Scientist: The target is gas vesicle protein K, from bacteria.

Target sequence: MQRAARPPRWNADPEEVRRAVLKLVLTLVELIRQLLERQAIRRMEAGTLTDDETESVGLALMRLHETIQDLARDFDISPDELNLDLGPAGKLM

Starting nanobody: QVQLVESGGGLVQAGGSLRLSCAASGSISSIYIMGWYRQAPGKQRELVAAISSSGITYYADSVKGRFTLSRDNAKNTVYLQMNSLKPEDTAVYYCNVIDSGQYWGQGTQVTVSS

In silico complex, binder last:
């Protein structure tokens, strides 16, 4: 009897599913970080950032970067795996 | 905590080129926005160009196509290449870094004679 098992993707390794979810979450956080960079630059151009707001933006960007790096390291996700090419929309990083 | 040193300013004839440098020292993170502002006498300071750690760039309309911003992360240095300079570009140019705080250089004079 030569019956093939169901494709592995229907009963995917739980660790691989967890890793995929973690990559997605970290990618979304990196997207948010880059959107904050774009918004900060726009407000710098418009002259609408106060000194306090500018420092808060700098701190927020640093904390997001640190969080991404810490989580990627803790789950053995390389930075290259987070820098996905979204085609015409460009790179997230 | 972070110290910024600008260089490369000076006097140049219209149509000429200058390259400004801004070197950062001290405890700077790998995540920052670096930029150049300029201020002419009697005018408000304006953002000329900026670059983020993720490579997002901005150029003021008045300098697009003539100015190019680049950075060398190994040296923590940002460069502003200014080509086809016009008398209207005459100003003090200030380097600005947004890290976990905000830092400014002392400014470098650029004078473009007609």
């Amino acid at each position: 009897m030569q019956r093939a098992a169901r494709p592995p993707r229907w009963n995917a390794d739980p660790e691989e599913v967890r890793r995929a979810v973690l990559k997605l979450v970290l990618t979304l956080v990196e997207l948010i970080r880059q959107l904050l960079e774009r918004q900060a630059i726009r407000r710098m151009e418009a002259g609408t950032l106060t000194d306090d707001e500018t420092e808060s933006v700098g701190l927020a960007l640093m904390r997001l970067h640190e969080t991404i790096q810490d989580l990627a390291r803790d789950f053995d996700i390389s930075p290259d795996e987070l820098n996905l090419d979204l085609g015409p929309a460009g790179k997230l990083m | 905590q972070v110290q910024l040193v600008e260089s490369g300013g000076g006097l140049v004839q219209a149509g000429g080129s200058l390259r400004l440098s801004c070197a950062a020292s001290g405890s700077i993170s790998s995540i920052y926005i670096m930029g150049w502002y300029r201020q002419a006498p009697g005018k408000q300071r304006e953002l000329v160009a900026a670059i983020s750690s993720s490579g997002i760039t901005y150029y003021a309309d008045s300098v697009k196509g003539r100015f190019t911003l680049s950075r060398d992360n190994a040296k923590n240095t940002v460069y502003l290449q200014m080509n086809s300079l016009k008398p209207e570009d005459t100003a003090v140019y200030y380097c600005n870094v947004i890290d976990s705080g905000q830092y400014w250089g002392q400014g470098t004079q650029v004078t473009v004679s007609s």

Colleague: All structures and effects on binding here are computed, not measured.

Scientist: Numbering each chain sequentially, the first mutant has glutamate in place of the binder's Ser54, in CDR2. Is that positive, negative or null for affinity?

Colleague: Strongly negative, by prediction. Ser54 touches the target's Gln34 and hydrogen-bonds to its Glu37, whereas the mutant has no reliable placement. A longer side chain probably cannot reproduce that close fit, and a negative charge beside Glu37 may add repulsion.

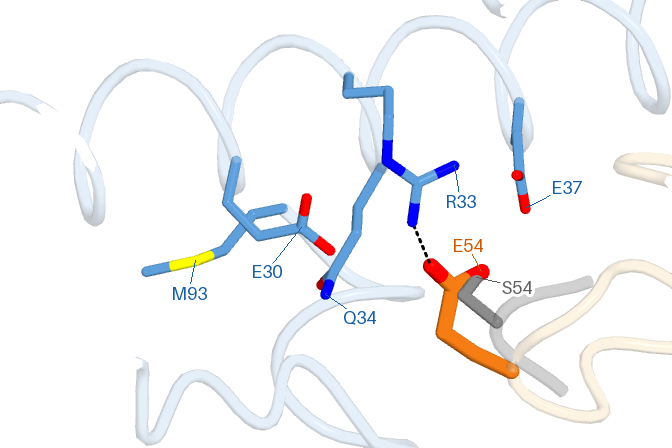
Glutamate in place of Ser54 near the target's Gln34 and Glu37, with the old side chain gray, the new one orange and target residues blue. Dashes in these pictures mark polar contacts in a single prediction; the description keeps to bonds found in a majority of the models.

Scientist: Suppose I claim that tyrosine in place of Ser53, also in CDR2, makes a better binder. Do you agree?

Colleague: Yes, it is predicted to bind better, and it becomes the best design so far. Serine's hydrogen bonds to the target's Arg33 and Glu37 give way to a ring lying against Arg33 and His65. The binder's Tyr32 also gains contact with His65. The added packing seems to outweigh the lost bonds.

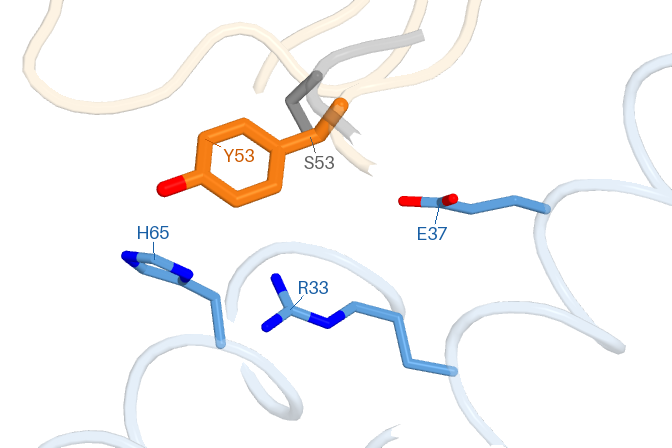
Tyrosine in place of Ser53, with the target's Arg33, Glu37 and His65.

Scientist: Keeping Tyr53, would a mutant with threonine in place of Ser52 outcompete the best design so far?

Colleague: No, it is predicted to lose badly. Ser52, in CDR2, sits against the target's Glu37 and hydrogen-bonds to it, but the mutant has no trustworthy pose. Threonine keeps a hydroxyl, so its extra methyl may crowd the site or turn that hydroxyl away.

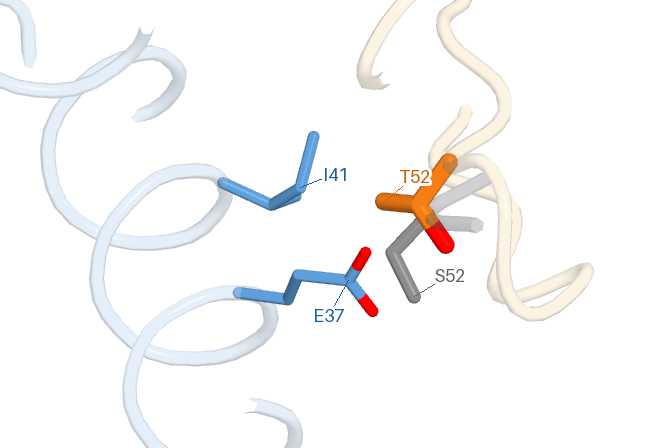
Threonine in place of Ser52, with the target's Glu37 and Ile41.

Scientist: How do you rate asparagine in place of Ala50, at the start of CDR2?

Colleague: Very negative for predicted affinity. Ala50 rests against the target's Ile41, and with asparagine the complex becomes uncertain. A larger, polar amide is probably a poor neighbor for that hydrophobic side chain.

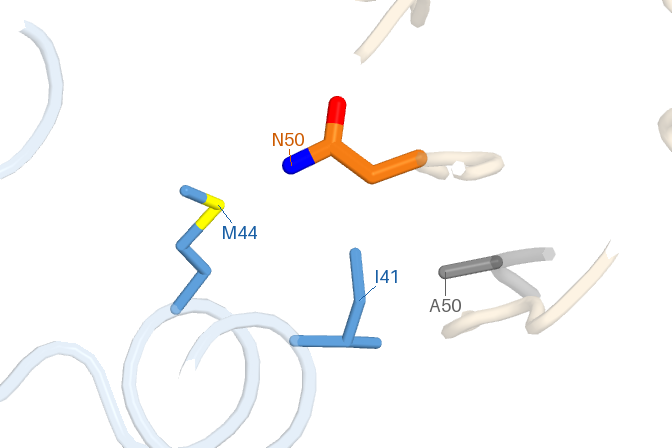
Asparagine in place of Ala50, with the target's Ile41 and Met44.

Scientist: Tyrosine in place of Gln102, in CDR3, improves binding. Agree or disagree?

Colleague: Disagree; modelled binding is far worse. Gln102 touches the target's Thr54 in the best design so far, while the mutant has no dependable position. A bulky, rigid ring may not fit this polar patch.

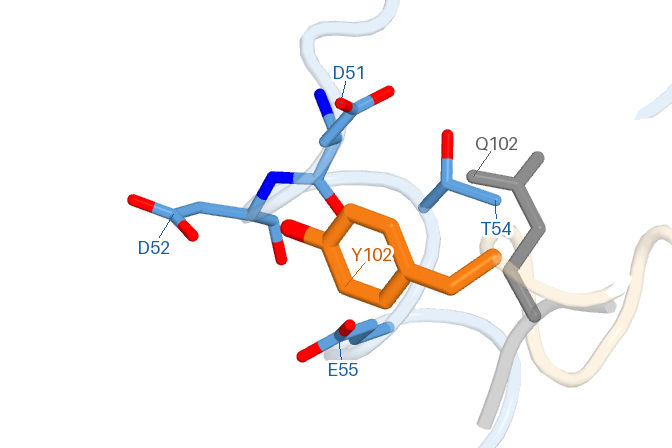
Tyrosine in place of Gln102, laid onto the earlier design's pose, with the target's Asp51 and Thr54.

Scientist: Would valine in place of Ile33, in CDR1, beat the best design so far?

Colleague: No, it is expected to fall far behind. Both side chains contact the target's Ile41 and Met44, and the binder's Tyr32 even gains hydrogen bonds to the backbone of the target's Leu61 and Met62. These contacts don't explain the drop, though the shorter valine may fill the hydrophobic space less well.

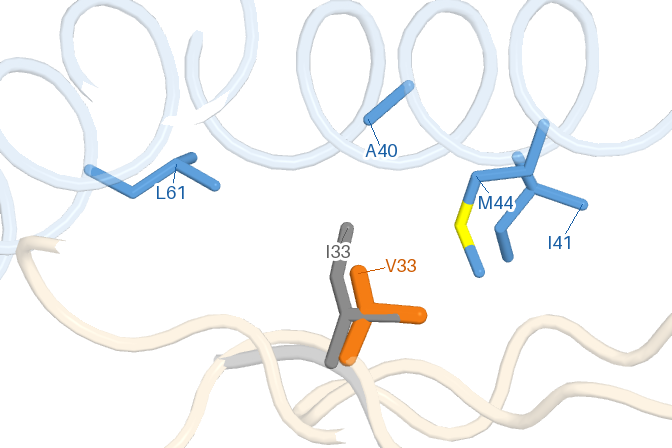
Valine in place of Ile33, with the target's Ile41, Met44 and Leu61.

Scientist: What is your rating for phenylalanine in place of Tyr58, in CDR2?

Colleague: Sharply negative, the predictions say. Tyr58 lies against the target's Ile41 and Glu45, and the mutant finds no convincing pose. Only the hydroxyl is removed, so it seems to matter, perhaps by suiting the polar surroundings of Glu45, although no hydrogen bond appears there.

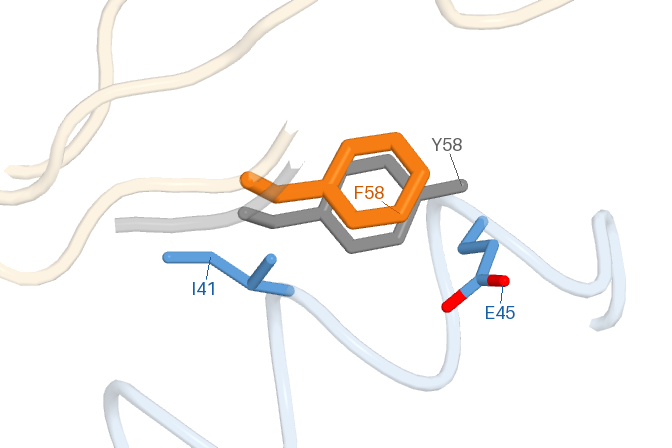
Phenylalanine in place of Tyr58, with the target's Ile41 and Glu45.

Scientist: Say I claim that leucine in place of Asn96, at the base of CDR3, binds better.

Colleague: I disagree; it is predicted to bind worse. Either residue only grazes the target's Met44, so the added hydrophobicity brings little contact. Elsewhere, the binder's Gln102 gains a hydrogen bond to the target's Thr54, while its Ser100 loses touch with Met62. That suggests an unhelpful shift in CDR3.

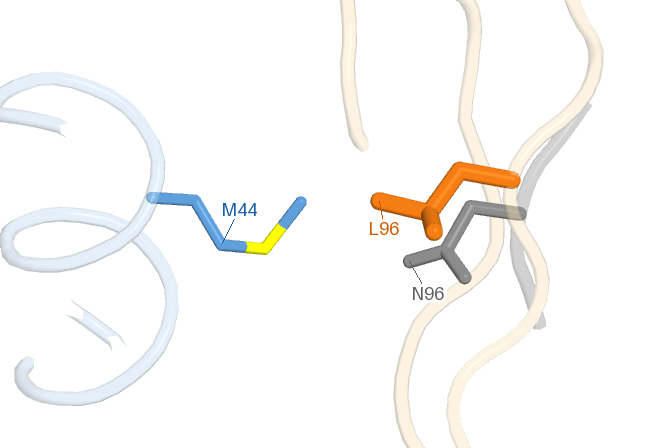
Leucine in place of Asn96, with the target's Met44.

Scientist: Could tyrosine in place of Ser54 outcompete the best design so far?

Colleague: No, it should lose heavily, by prediction. Here Ser54 touches the target's Gln34 and hydrogen-bonds to Glu37 through both side chain and backbone. The mutant's placement is unresolved. Since tyrosine is neutral, size looks like the problem it shares with glutamate.

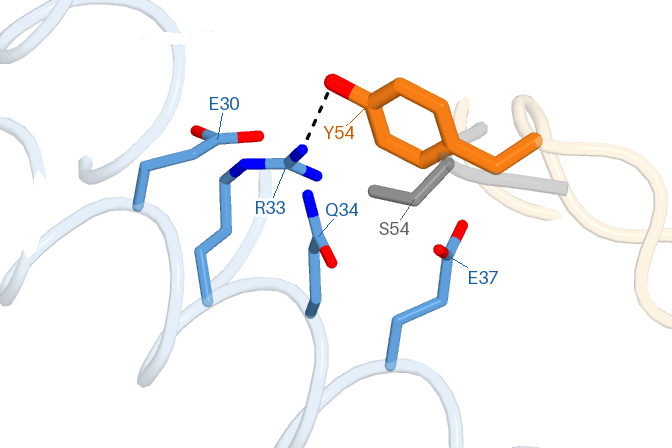
Tyrosine in place of Ser54, with the target's Arg33, Gln34 and Glu37.

Scientist: Is lysine in place of Ile56, in CDR2, positive, negative or null?

Colleague: Strongly negative for computed affinity. Ile56 nestles against the target's Gln34 and Arg38, and the mutant has no reliable pose. Lysine probably loses isoleucine's fit against their nonpolar stems, and it may also repel Arg38.

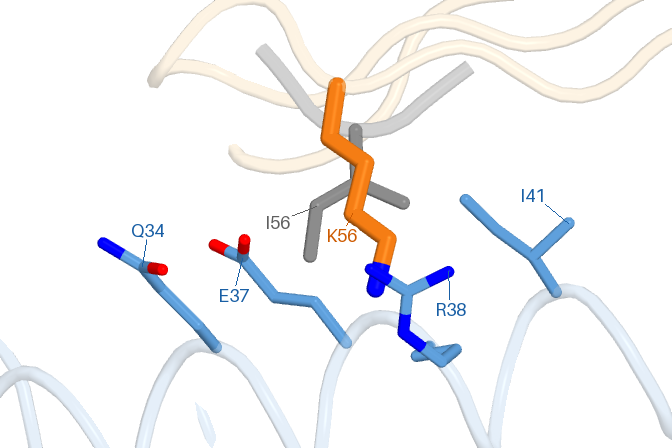
Lysine in place of Ile56, laid onto the earlier design's pose, with the target's Gln34 and Arg38.

Scientist: Then take the claim that valine in place of Ile56 makes a better binder.

Colleague: I disagree; predicted binding is much worse, again without a credible pose. Valine is uncharged and branched like isoleucine, but a carbon smaller. Covering the target's Gln34 and Arg38 seems to need isoleucine's particular reach and shape.

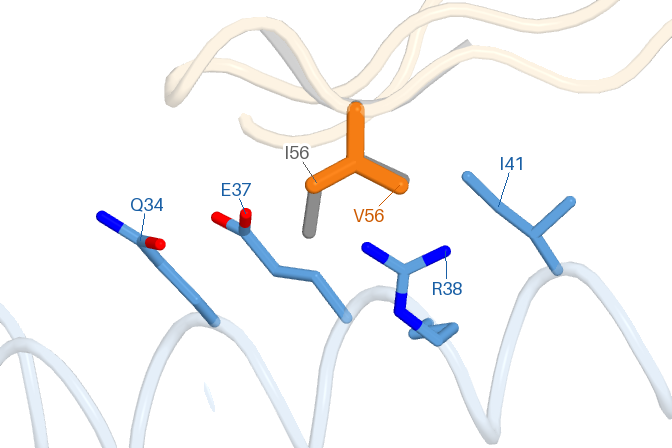
Valine in place of Ile56, laid onto the earlier design's pose, with the target's Gln34 and Arg38.

Scientist: Would histidine in place of Tyr58 win against the best design so far?

Colleague: No, it is expected to lose by a wide margin, and its position on the target is unclear. Histidine is aromatic and polar, but its smaller ring may fail to span the target's Ile41 and Glu45 as tyrosine does.

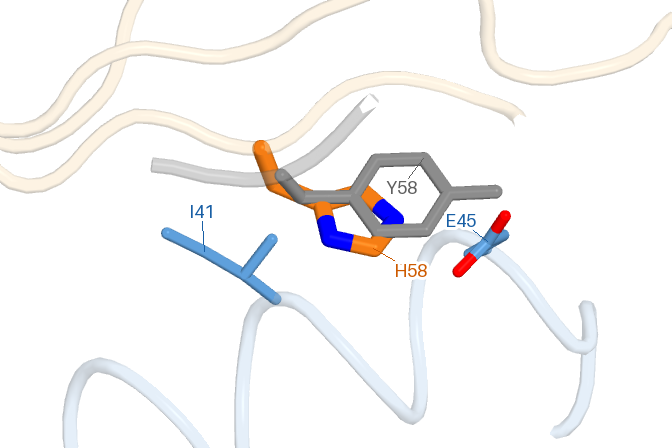
Histidine in place of Tyr58, with the target's Ile41 and Glu45.

Scientist: How does asparagine in place of Ser54 rate?

Colleague: Very negative in the predictions, with no settled pose. Asparagine can donate hydrogen bonds, yet even this modest enlargement apparently spoils serine's fit against the target's Gln34 and Glu37. Together with glutamate and tyrosine, it points to a need for a small hydroxyl side chain.

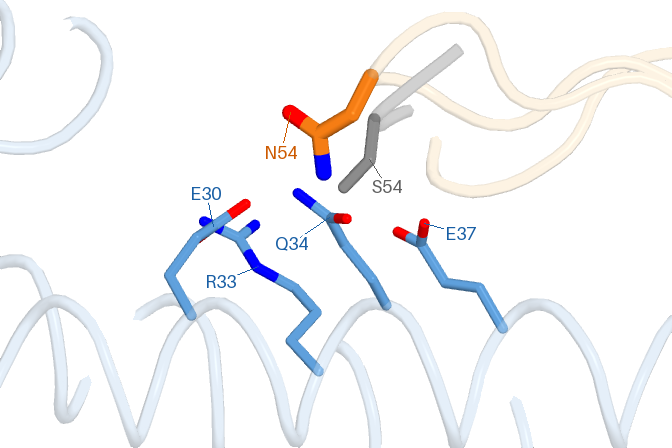
Asparagine in place of Ser54, laid onto the earlier design's pose, with the target's Gln34 and Glu37.

Scientist: Aspartate in place of Tyr58 gives tighter binding. Do you agree?

Colleague: No, modelled binding is far weaker, and the docking is uncertain. Aspartate removes the ring that covers the target's Ile41 and could bring a negative charge near Glu45. With phenylalanine and histidine also faring badly, the position seems to need both tyrosine's ring and its hydroxyl.

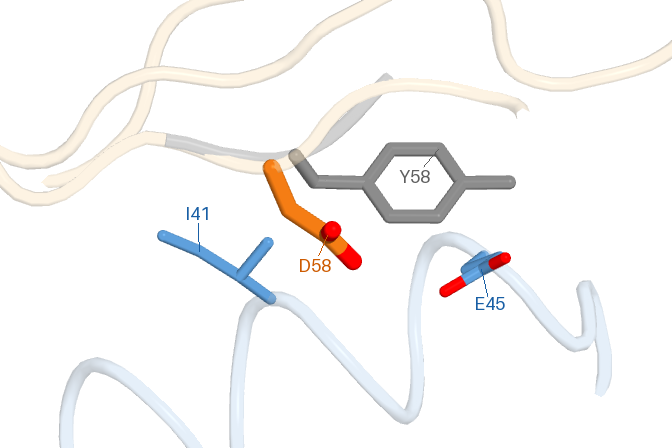
Aspartate in place of Tyr58, with the target's Ile41 and Glu45.

Scientist: Would tryptophan in place of Tyr53 outcompete the best design so far?

Colleague: No, it is predicted to trail far behind. Tyrosine lies against the target's Arg33 and His65, while the tryptophan mutant cannot be placed with confidence. The site appears to welcome a single ring but lack room for a fused pair.

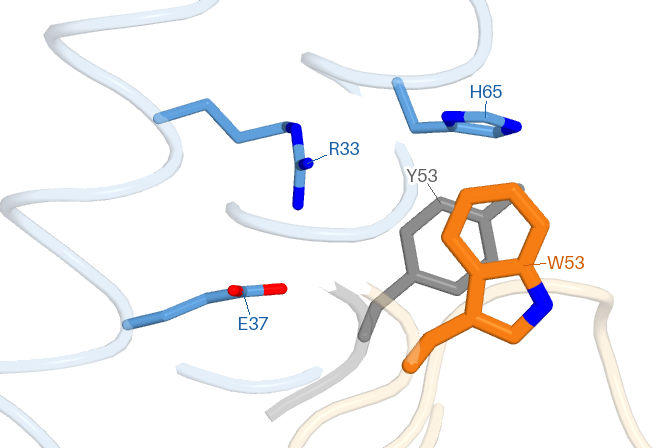
Tryptophan in place of Tyr53, with the target's Arg33, Glu37 and His65.

Scientist: How would you rate alanine in place of the binder's Met34, in CDR1?

Colleague: Positive for predicted affinity, so this is now the best design so far. Neither residue keeps any contact with the target, leaving the gain unexplained by contacts. This position usually points into a nanobody's core, so a smaller side chain might let CDR1 settle differently.

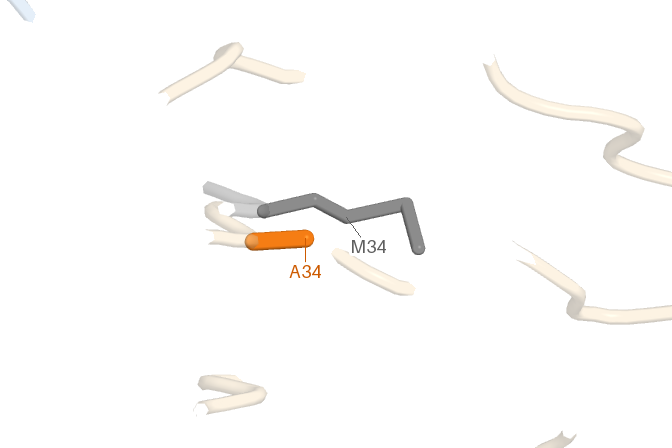
Alanine in place of the binder's Met34, with no target residue close enough to draw.

Scientist: With Tyr53 and Ala34 kept, I claim that phenylalanine in place of Tyr32, in CDR1, binds better.

Colleague: I disagree; it is predicted to be about equal, so Tyr32 stays. Both rings lie against the target's Leu61, Met62 and His65. On this largely hydrophobic patch the ring seems to do the work, and the hydroxyl looks dispensable.

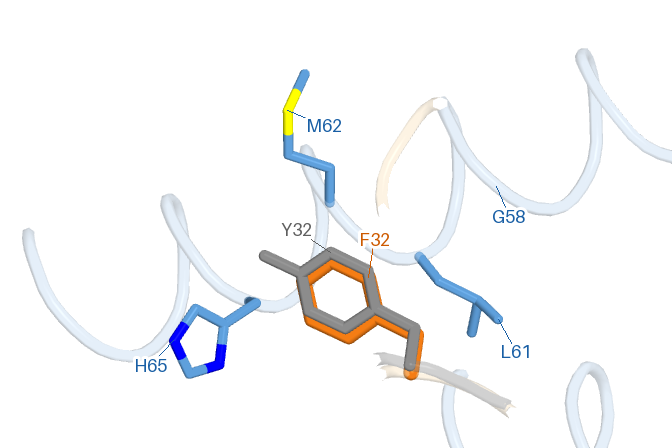
Phenylalanine in place of Tyr32, with the target's Leu61, Met62 and His65.

Scientist: Would serine in place of Gln102 beat the best design so far?

Colleague: Plausibly not; they look evenly matched in the predictions, and Gln102 stays. In this design glutamine hydrogen-bonds to the target's Asp51 and touches Thr54, while serine keeps only the Thr54 contact. That bond apparently adds little, and the site tolerates a smaller polar residue far better than tyrosine.

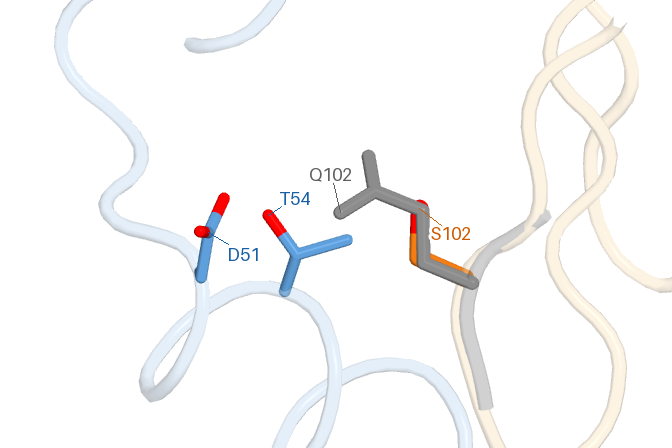
Serine in place of Gln102, with the target's Asp51 and Thr54.

Scientist: Which design comes out best overall?

Colleague: The one with tyrosine in place of Ser53 and alanine in place of Met34. It is predicted to bind far better than the starting nanobody, though confidence in its interface is only moderate.

Final sequence: QVQLVESGGGLVQAGGSLRLSCAASGSISSIYIAGWYRQAPGKQRELVAAISYSGITYYADSVKGRFTLSRDNAKNTVYLQMNSLKPEDTAVYYCNVIDSGQYWGQGTQVTVSS

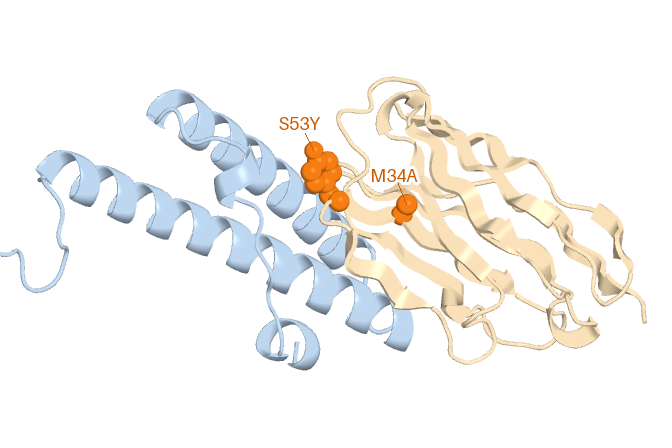
The whole final complex, with the target pale blue, the binder pale orange and the side chains that differ from the start as orange spheres.

Scientist: So what does this target want from a binder?

Colleague: The predictions favor a close fit to its helices. Around the target's Ile41 and Met44, they favor nonpolar side chains of the right size, namely the binder's Ile33 and Ala50. The binder's framework residues Tyr37 and Leu47 also contact Met44, but are untested. At the target's Glu37, the preference is for small hydrogen-bond donors, Ser52 and Ser54. The binder's Ile56 suits the target's Gln34 and Arg38, and its Tyr58 suits Ile41 and Glu45.

Single aromatic rings are favored around the target's His65: tyrosine at binder position 53, and tyrosine or phenylalanine at 32, which also reaches Leu61 and Met62. Binder position 102 accepts glutamine or serine beside the target's Thr54, and away from the interface, alanine is preferred to methionine at 34.

The predictions argue against enlarging the binder's Ala50, Ser52 or Ser54, shortening Ile33 or Ile56, putting lysine at 56, or replacing Tyr58. They also disfavor tryptophan at 53, leucine at 96 and tyrosine at 102. Even a single methyl or hydroxyl can matter greatly to predicted binding on this surface.